# Nanobody substitutions against a DUF4404 domain-containing protein

The target is a DUF4404 domain-containing protein from a Chthoniobacterales bacterium.

Target sequence: MRSIRRTEARSPTTMIEDRIEVIESTLVQAQNIPGDRKAELLKLVAELRSEVRKLAETHRDEASSIASFAEVSAHEVSRSQKNTQLAETALHGLHLSVQGLEESHPVIVGIVNRFATALSNMGL

Starting nanobody, numbered sequentially along the chain rather than by an antibody scheme: EVQLVESGGGVVQPGGSLRLSCVASRILTDDSFMAWYRQTPGNQRDWLATIISRDLILYADSVKGRFTVSRDNAKNTVYLQMNSLRPEDTALYYCRDMDYDYWGQGTLVTVSS

In silico complex, binder last:
């Protein structure tokens, strides 16, 4: 007889961290990305984690949107049977997620744009 | 600003083992991104492995199963354990600090009968 584990309630900050973890594991497992490119992408994920964590202290909705679109973008770019429209839509959403932060948070905007560009070059 | 010093290179027979060390001039933590590369004359540097976190290490297919990366933060040192060495592993081996994009000077490994 299989045991059933209770699902614990998760805080909004824990959900953002969980999404970053999914991005990391998705890229690690992707078979269509050369290993040195994968390492560069994972470095950007680490920078994103740091900056998204800081942003979430004052701009939680923006941080959540960035994490969500980054997760979908990584998934759609790394899947074996690509849906080009979904990948392009996800990358566009990722670019939109940092709109309005250019002056106040230029570091995270830069990381997001570099990450989106790196993903686009791998999947499209 | 960051200095990396590789050591442990030398001459070894095929099938042998060597352990390379890379001592960093900065404090290393479980989040420090450190990598190993190698270069043969006339060729670009080849990526071998990157340690991204305590539990996340990537290897190139050519060395997976034979090479192991580890980090000792107390000693600010990254290691490359190389087993089952082959003549084609003969190269200058470099450590790279990916957080600051610094390279060491390299340590030479020669695998020959």
């Amino acid at each position: 007889m299989r045991s059933i584990r209770r699902t614990e309630a998760r805080s909004p900050t824990t959900m953002i961290e969980d999404r970053i973890e999914v991005i990391e594991s998705t890229l690690v497992q992707a078979q269509n990305i050369p290993g040195d490119r994968k390492a560069e992408l994972l470095k950007l994920v680490a920078e994103l984690r740091s900056e998204v964590r800081k942003l979430a202290e004052t701009h939680r909705d923006e941080a959540s949107s960035i994490a969500s679109f980054a997760e979908v973008s990584a998934h759609e770019v790394s899947r074996s049977q690509k849906n080009t429209q979904l990948a392009e839509t996800a990358l566009h959403g990722l670019h939109l997620s940092v709109q309005g932060l250019e002056e106040s948070h230029p570091v995270i905007v830069g990381i997001v744009n570099r990450f989106a560009t790196a993903l686009s070059n791998m999947g499209l | 600003e960051v200095q990396l010093v590789e050591s442990g290179g030398g001459v070894v027979q095929p099938g042998g083992s060597l352990r390379l060390s890379c001592v960093a001039s900065r404090i290393l933590t479980d989040d420090s991104f450190m990598a190993w590369y190698r270069q043969t004359p006339g060729n670009q540097r080849d990526w071998l492995a990157t340690i991204i976190s305590r539990d996340l290490i990537l290897y190139a297919d050519s060395v997976k199963g034979r090479f192991t990366v580890s980090r000792d933060n107390a000693k600010n040192t990254v290691y490359l354990q190389m087993n089952s060495l082959r003549p084609e592993d003969t190269a200058l081996y470099y450590c790279r600090d990916m957080d600051y994009d610094y390279w060491g000077q390299g340590t030479l490994v020669t695998v020959s009968s």

All structures and outcomes here were computed, and none has been tested experimentally.

## 1. R96Y

The predicted effect of R96Y, in the nanobody's CDR3, was negative. In the starting design, R96 formed a salt bridge with target E40. Tyrosine cannot supply that positive charge, and the mutant could not be placed reliably on the target. Losing the charge pair is a plausible cause, although the rigid ring may also have fitted poorly. The starting design remained the template.

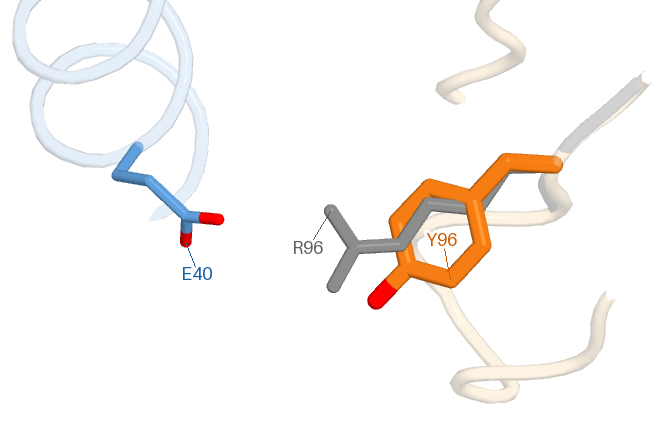
R96Y overlaid on the earlier pose near target E40, with the old side chain in gray, the new one in orange and target residues in blue. Here and below, any dashes link polar atoms that lie close in one sampled model; the text follows the consensus of the predictions, so the two can differ.

## 2. T50N/I52V

The CDR2 pair T50N/I52V was predicted to be advantageous. N50 lay against target A39, as threonine had. I52 had rested on target L42, whereas valine, one carbon smaller, reached A39, L42 and K43.

The neighbors shifted too. The backbone of nanobody D31 gained a hydrogen bond to target K43, nanobody F33 traded target L42 and A46 for A39 and E40, and nanobody L56 lost touch with target E24. The smaller side chain may have let the target helix settle differently, but neither substitution was tested alone, so the credit belongs to the pair. This mutant became the template.

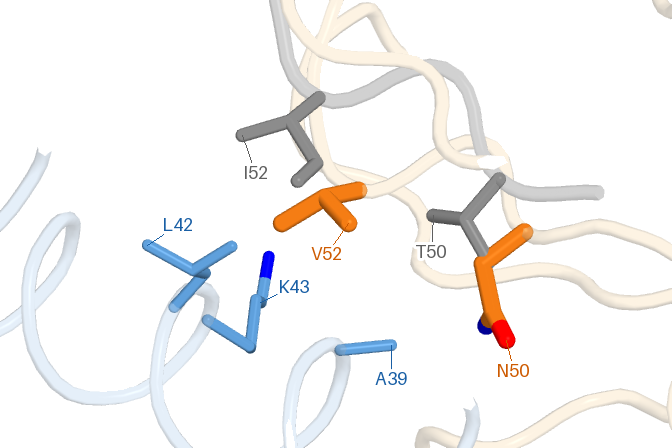
T50N and I52V beside target A39, L42 and K43.

## 3. S53T

S53T in CDR2 had a positive predicted effect. Serine had made no consistent contact with the target, while threonine just grazed target A46. Threonine keeps the hydroxyl and adds a methyl group, a modest addition that could suit the space beside an alanine. So faint a contact hardly explains the gain, and the branched side chain may also have steadied the loop. T53 was carried forward.

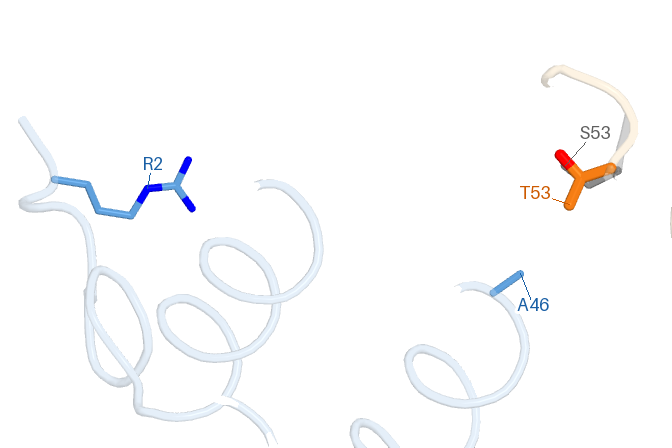
S53T with target R2 and A46.

## 4. V52E

V52E was predicted to be severely damaging. The template's V52 sat against target A39, L42 and K43, and with glutamate there was no dependable model of the complex. A nearby lysine can make an acid look attractive, but alanine, leucine and the stem of lysine together offer a largely nonpolar surface. Burying a carboxylate there probably cost more than any charge pairing could repay.

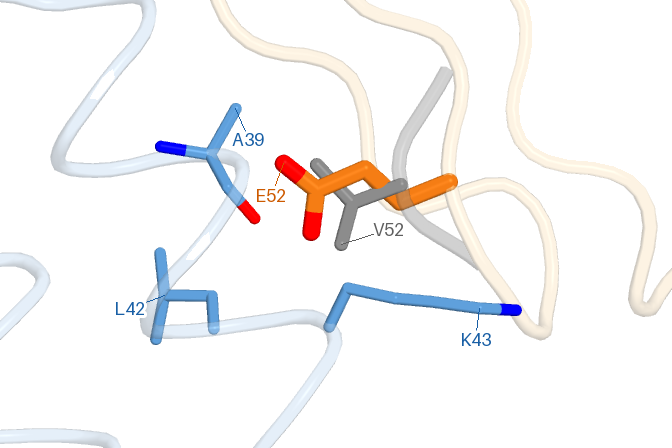
V52E superimposed on the earlier pose, with target A39, L42 and K43.

## 5. T53Y

For T53Y, the predicted effect was strongly negative. Threonine had only brushed target A46, and the tyrosine mutant found no convincing binding position. A light contact does not necessarily mean there is room to grow: the ring may have crowded the target helix or distorted CDR2. The template kept T53.

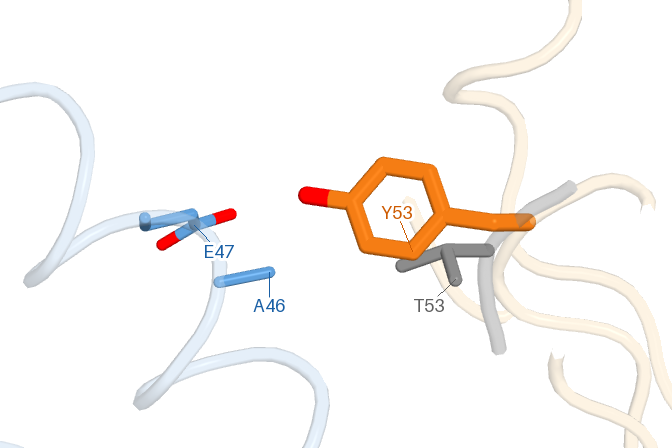
T53Y laid over the earlier pose near target A46 and E47.

## 6. L56Q

L56Q, also in CDR2, was predicted to be highly damaging. L56 had made a hydrophobic contact with target L42, and after the substitution the nanobody's placement became uncertain. Glutamine is about as large as leucine but ends in a polar amide, which probably made it a poor partner for the target's leucine. L56 stayed.

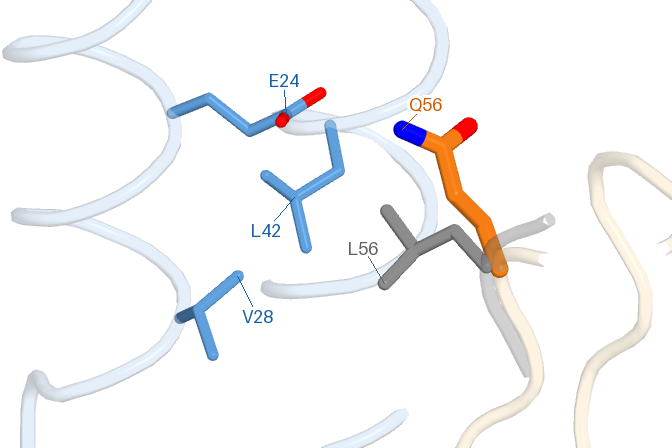
L56Q overlaid on the earlier pose, with target E24, V28 and L42.

## 7. V52A/M98F

Combining V52A in CDR2 with M98F in CDR3 had a large negative predicted effect. In the template, V52 covered target A39, L42 and K43, and M98 lay along target E40. The mutant gave no trustworthy arrangement to compare with this. Alanine may have left a gap at the center, and phenylalanine may have been too rigid for a place held by flexible methionine. Either or both could have been responsible, and neither was kept.

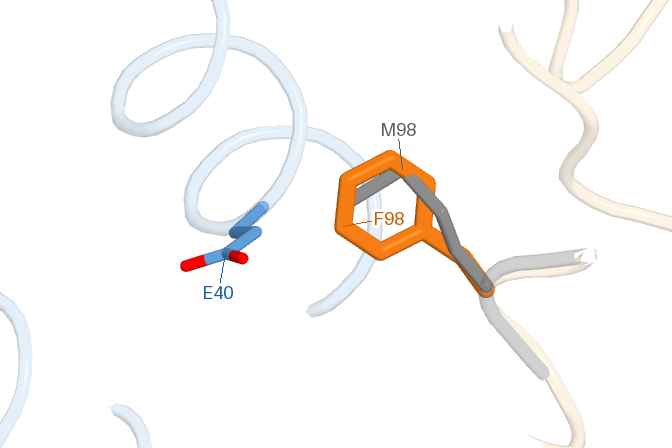
M98F superimposed on the earlier pose beside target E40.

## 8. D31Q/L56V

D31Q/L56V was predicted to be very damaging. In CDR1, Q31 preserved the hydrogen bond to target K43, which comes from the backbone and needs no particular side chain. V56 still touched target L42 and also reached E24.

The contacts therefore do not explain the loss. Removing a negative charge near the target's lysine could have mattered, as could the shorter reach of valine, but the two were not separated. The template was unchanged.

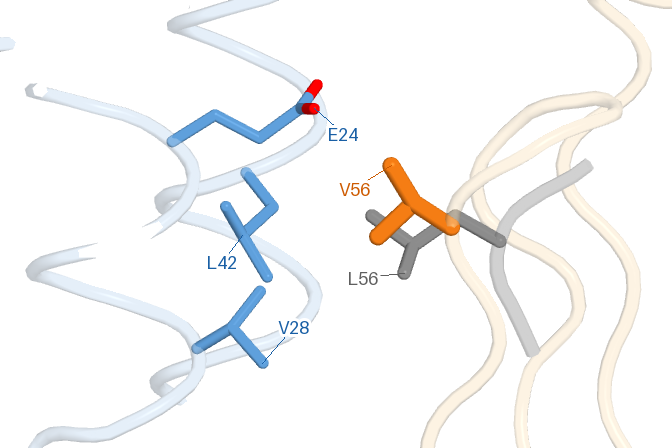
L56V with target E24, V28 and L42.

## 9. T53W

The predicted effect of T53W was sharply negative. Replacing the threonine that skimmed target A46 with tryptophan left the complex without a well-defined orientation. Together with the tyrosine result, this suggested that position 53 could accommodate an extra methyl group but not an aromatic ring. T53 was retained.

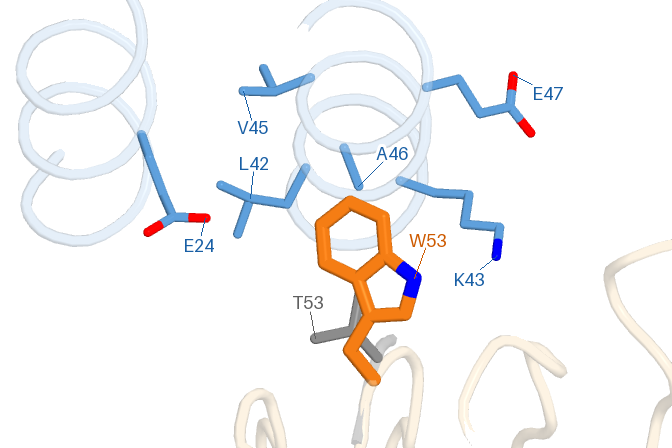
T53W laid over the earlier pose, with target residues including L42, K43, A46 and E47.

## 10. L56I/M98R

L56I/M98R was predicted to be damaging. I56 kept the contact with target L42 and added E24. R98 gave up methionine's contact with target E40 and formed a salt bridge with target D36, while nanobody D99 gained another with target K43.

New salt bridges were thus not enough to improve the design. Exposed charge pairs often yield little because both partners must shed water, and the altered fit at either substituted position may have outweighed them. The template kept L56 and M98.

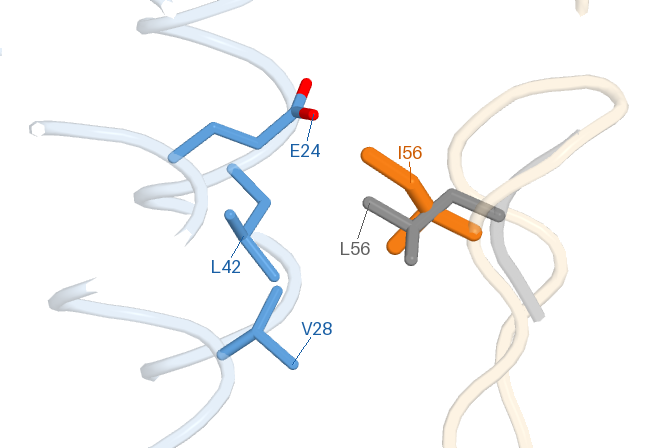
L56I beside target E24, V28 and L42.

## 11. D31Y/V52E

D31Y/V52E had a strongly negative predicted effect. The template's backbone hydrogen bond from D31 to target K43 and the contacts of V52 with target A39, L42 and K43 gave way to an unreliable model. V52E had already caused a large loss by itself, so the charge at position 52 was probably sufficient here. Tyrosine at position 31 did not rescue it, and its own effect remained unknown.

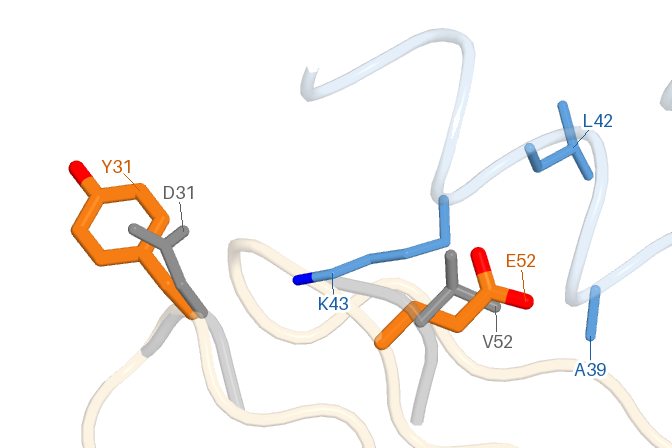
D31Y and V52E overlaid on the earlier pose near target A39, L42 and K43.

## 12. L28D

L28D in CDR1 was predicted to be advantageous. Neither leucine nor aspartate made lasting contact with the target, so the interface offers no direct explanation. Aspartate may have favored a useful loop shape or suited an exposed position better than leucine did. This mutant became the new template.

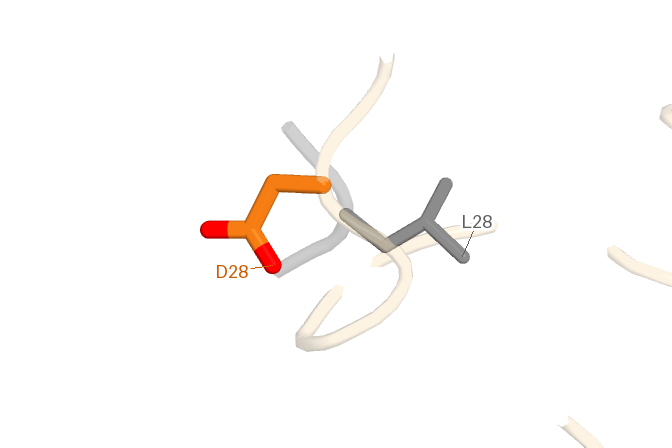
L28D, with no target residue near enough to be shown.

## 13. D31Q/L58Y

The predicted effect of D31Q/L58Y was heavily negative. In this template, D31 only lightly touched target K43, whereas L58 in CDR2 nestled against target K38, A39 and L42. The mutant could not be positioned with any certainty. Tyrosine may have been too bulky for that site, but D31Q had now appeared in two much poorer mutants and could not be cleared of blame. Both substitutions were dropped.

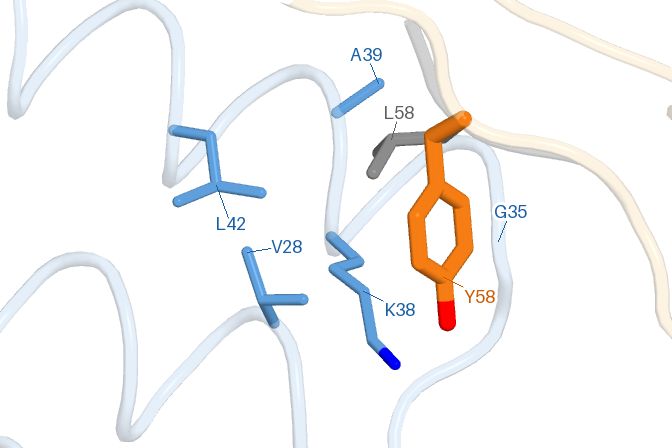
L58Y superimposed on the earlier pose, with target residues including K38, A39 and L42.

## 14. D99G

D99G in CDR3 was predicted to be damaging. Aspartate had made marginal contact with target K43, and glycine had no persistent contact at all. Opposite charges attract even without close packing, so the acid may have contributed more than its light touch implied. Glycine could also have loosened the loop. D99 stayed in the template.

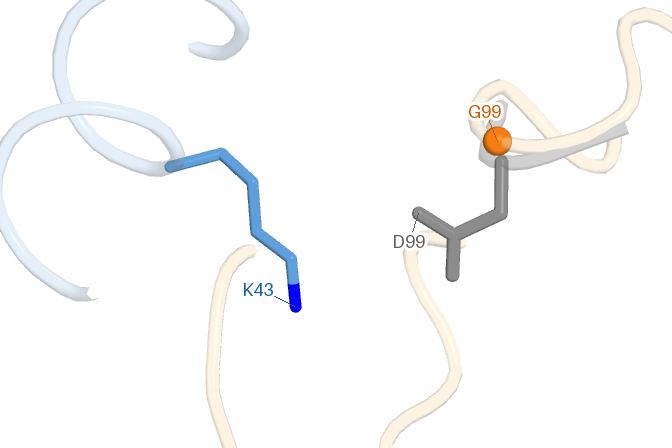
D99G near target K43.

## 15. L58I

L58I was predicted to be tolerated, with essentially no net change. Isoleucine met target K38, A39 and L42 just as leucine had, and nanobody L56 picked up a contact with target E24. The two isomers share their size and hydrophobicity, which probably mattered more here than the location of the branch. With no clear gain, the template kept L58.

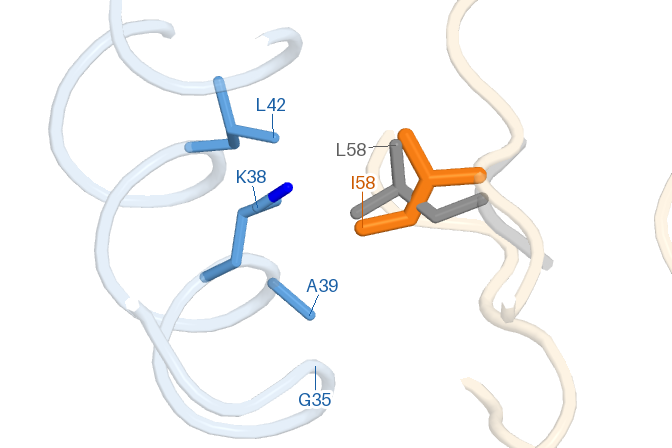
L58I with target G35, K38, A39 and L42.

## 16. F33R

F33R in CDR1 was predicted to be severely damaging. The phenylalanine ring had spread across target A39, E40 and K43, and the arginine mutant had no credible docked structure. Arginine might in principle pair with target E40, but it would also bring a positive charge close to K43. The site seemed to need a broad nonpolar face against the alanine and the stems of its charged neighbors. F33 was retained.

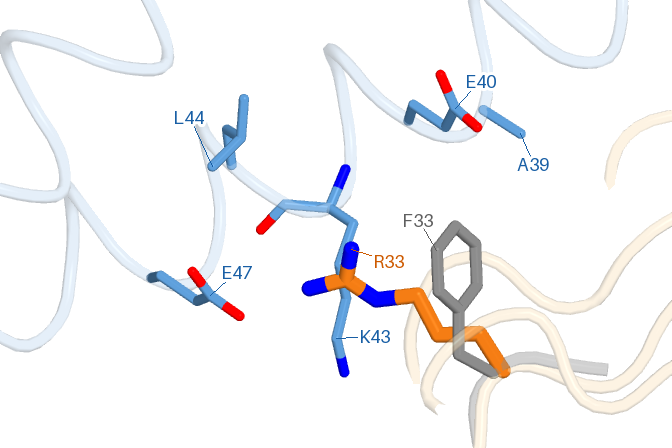
F33R laid over the earlier pose, with target residues including A39, E40 and K43.

## 17. T53I/L58M

For T53I/L58M, the predicted effect was negative by a wide margin. T53 had grazed target A46 and L58 had fitted against target K38, A39 and L42, but the mutant's binding geometry was unresolved. Isoleucine removes threonine's hydroxyl and adds bulk where larger residues had already fared badly, while methionine replaces a compact branched side chain with a flexible one. Either change might have upset the fit, and neither was carried forward.

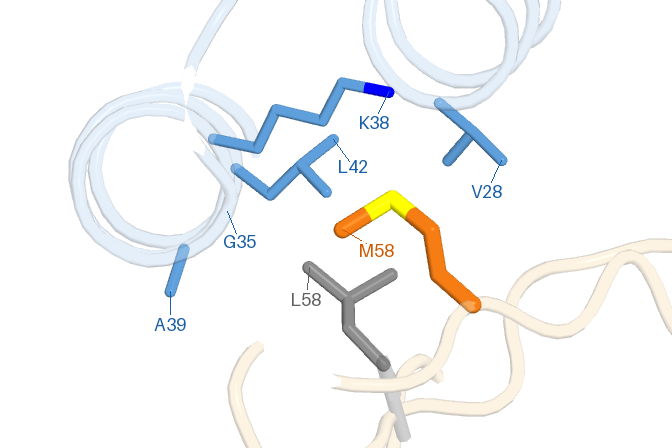
L58M with target residues including K38, A39 and L42.

## 18. L56F/L58I

L56F/L58I was predicted to be highly damaging. F56 touched target E24 in place of L42. I58 kept target L42 but exchanged K38 and A39 for V28. Because L58I alone had preserved its contacts and been tolerated, the likely cause was L56F, by itself or in combination. The larger ring may have pushed this part of CDR2 out of register with the target helix. The template stood.

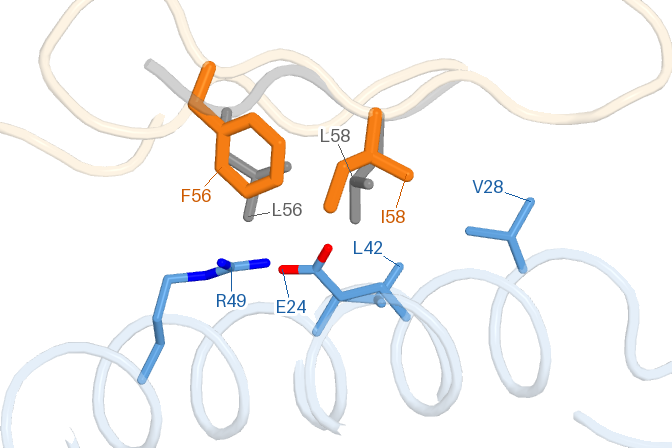
L56F and L58I with the old nanobody overlaid on the new pose, beside target E24, V28, L42 and R49.

## The best design and what the target favors

The best design was mutant 12, which carried L28D/T50N/I52V/S53T. It was predicted to be far better than the starting nanobody, although confidence in its modelled interface was only moderate.

Final sequence: EVQLVESGGGVVQPGGSLRLSCVASRIDTDDSFMAWYRQTPGNQRDWLANIVTRDLILYADSVKGRFTVSRDNAKNTVYLQMNSLRPEDTALYYCRDMDYDYWGQGTLVTVSS

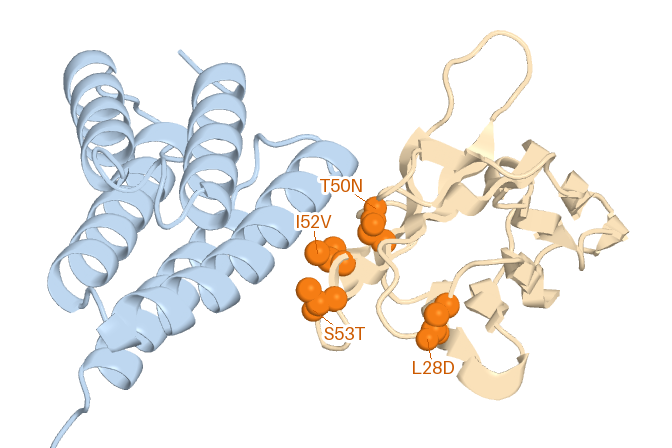
The whole final complex, with the target in pale blue, the nanobody in pale orange and side chains that differ from the start as orange spheres.

The predictions favor a close, mostly nonpolar fit around target A39 and L42 and the stems of K38, E40 and K43. On the nanobody, that means an aromatic face at F33, a compact hydrophobic residue at V52, leucine at 56, and leucine or isoleucine at 58. N50 and M98 complete this surface against target A39 and E40. The framework contributes too, with W47 resting on target G35 and D36, and Y37 hydrogen bonding to D36, though neither was varied.

Around that core, the predictions favor a small threonine at nanobody position 53, arginine over tyrosine at 96, aspartate over glycine at 99, and aspartate over leucine at the noncontacting position 28. They argue against charge at 33 or 52, a polar amide at 56, and aromatic bulk at 53 and probably 56. Extra contacts or salt bridges did not by themselves improve a design, so the safer choice is to preserve the snug fit against the target helix.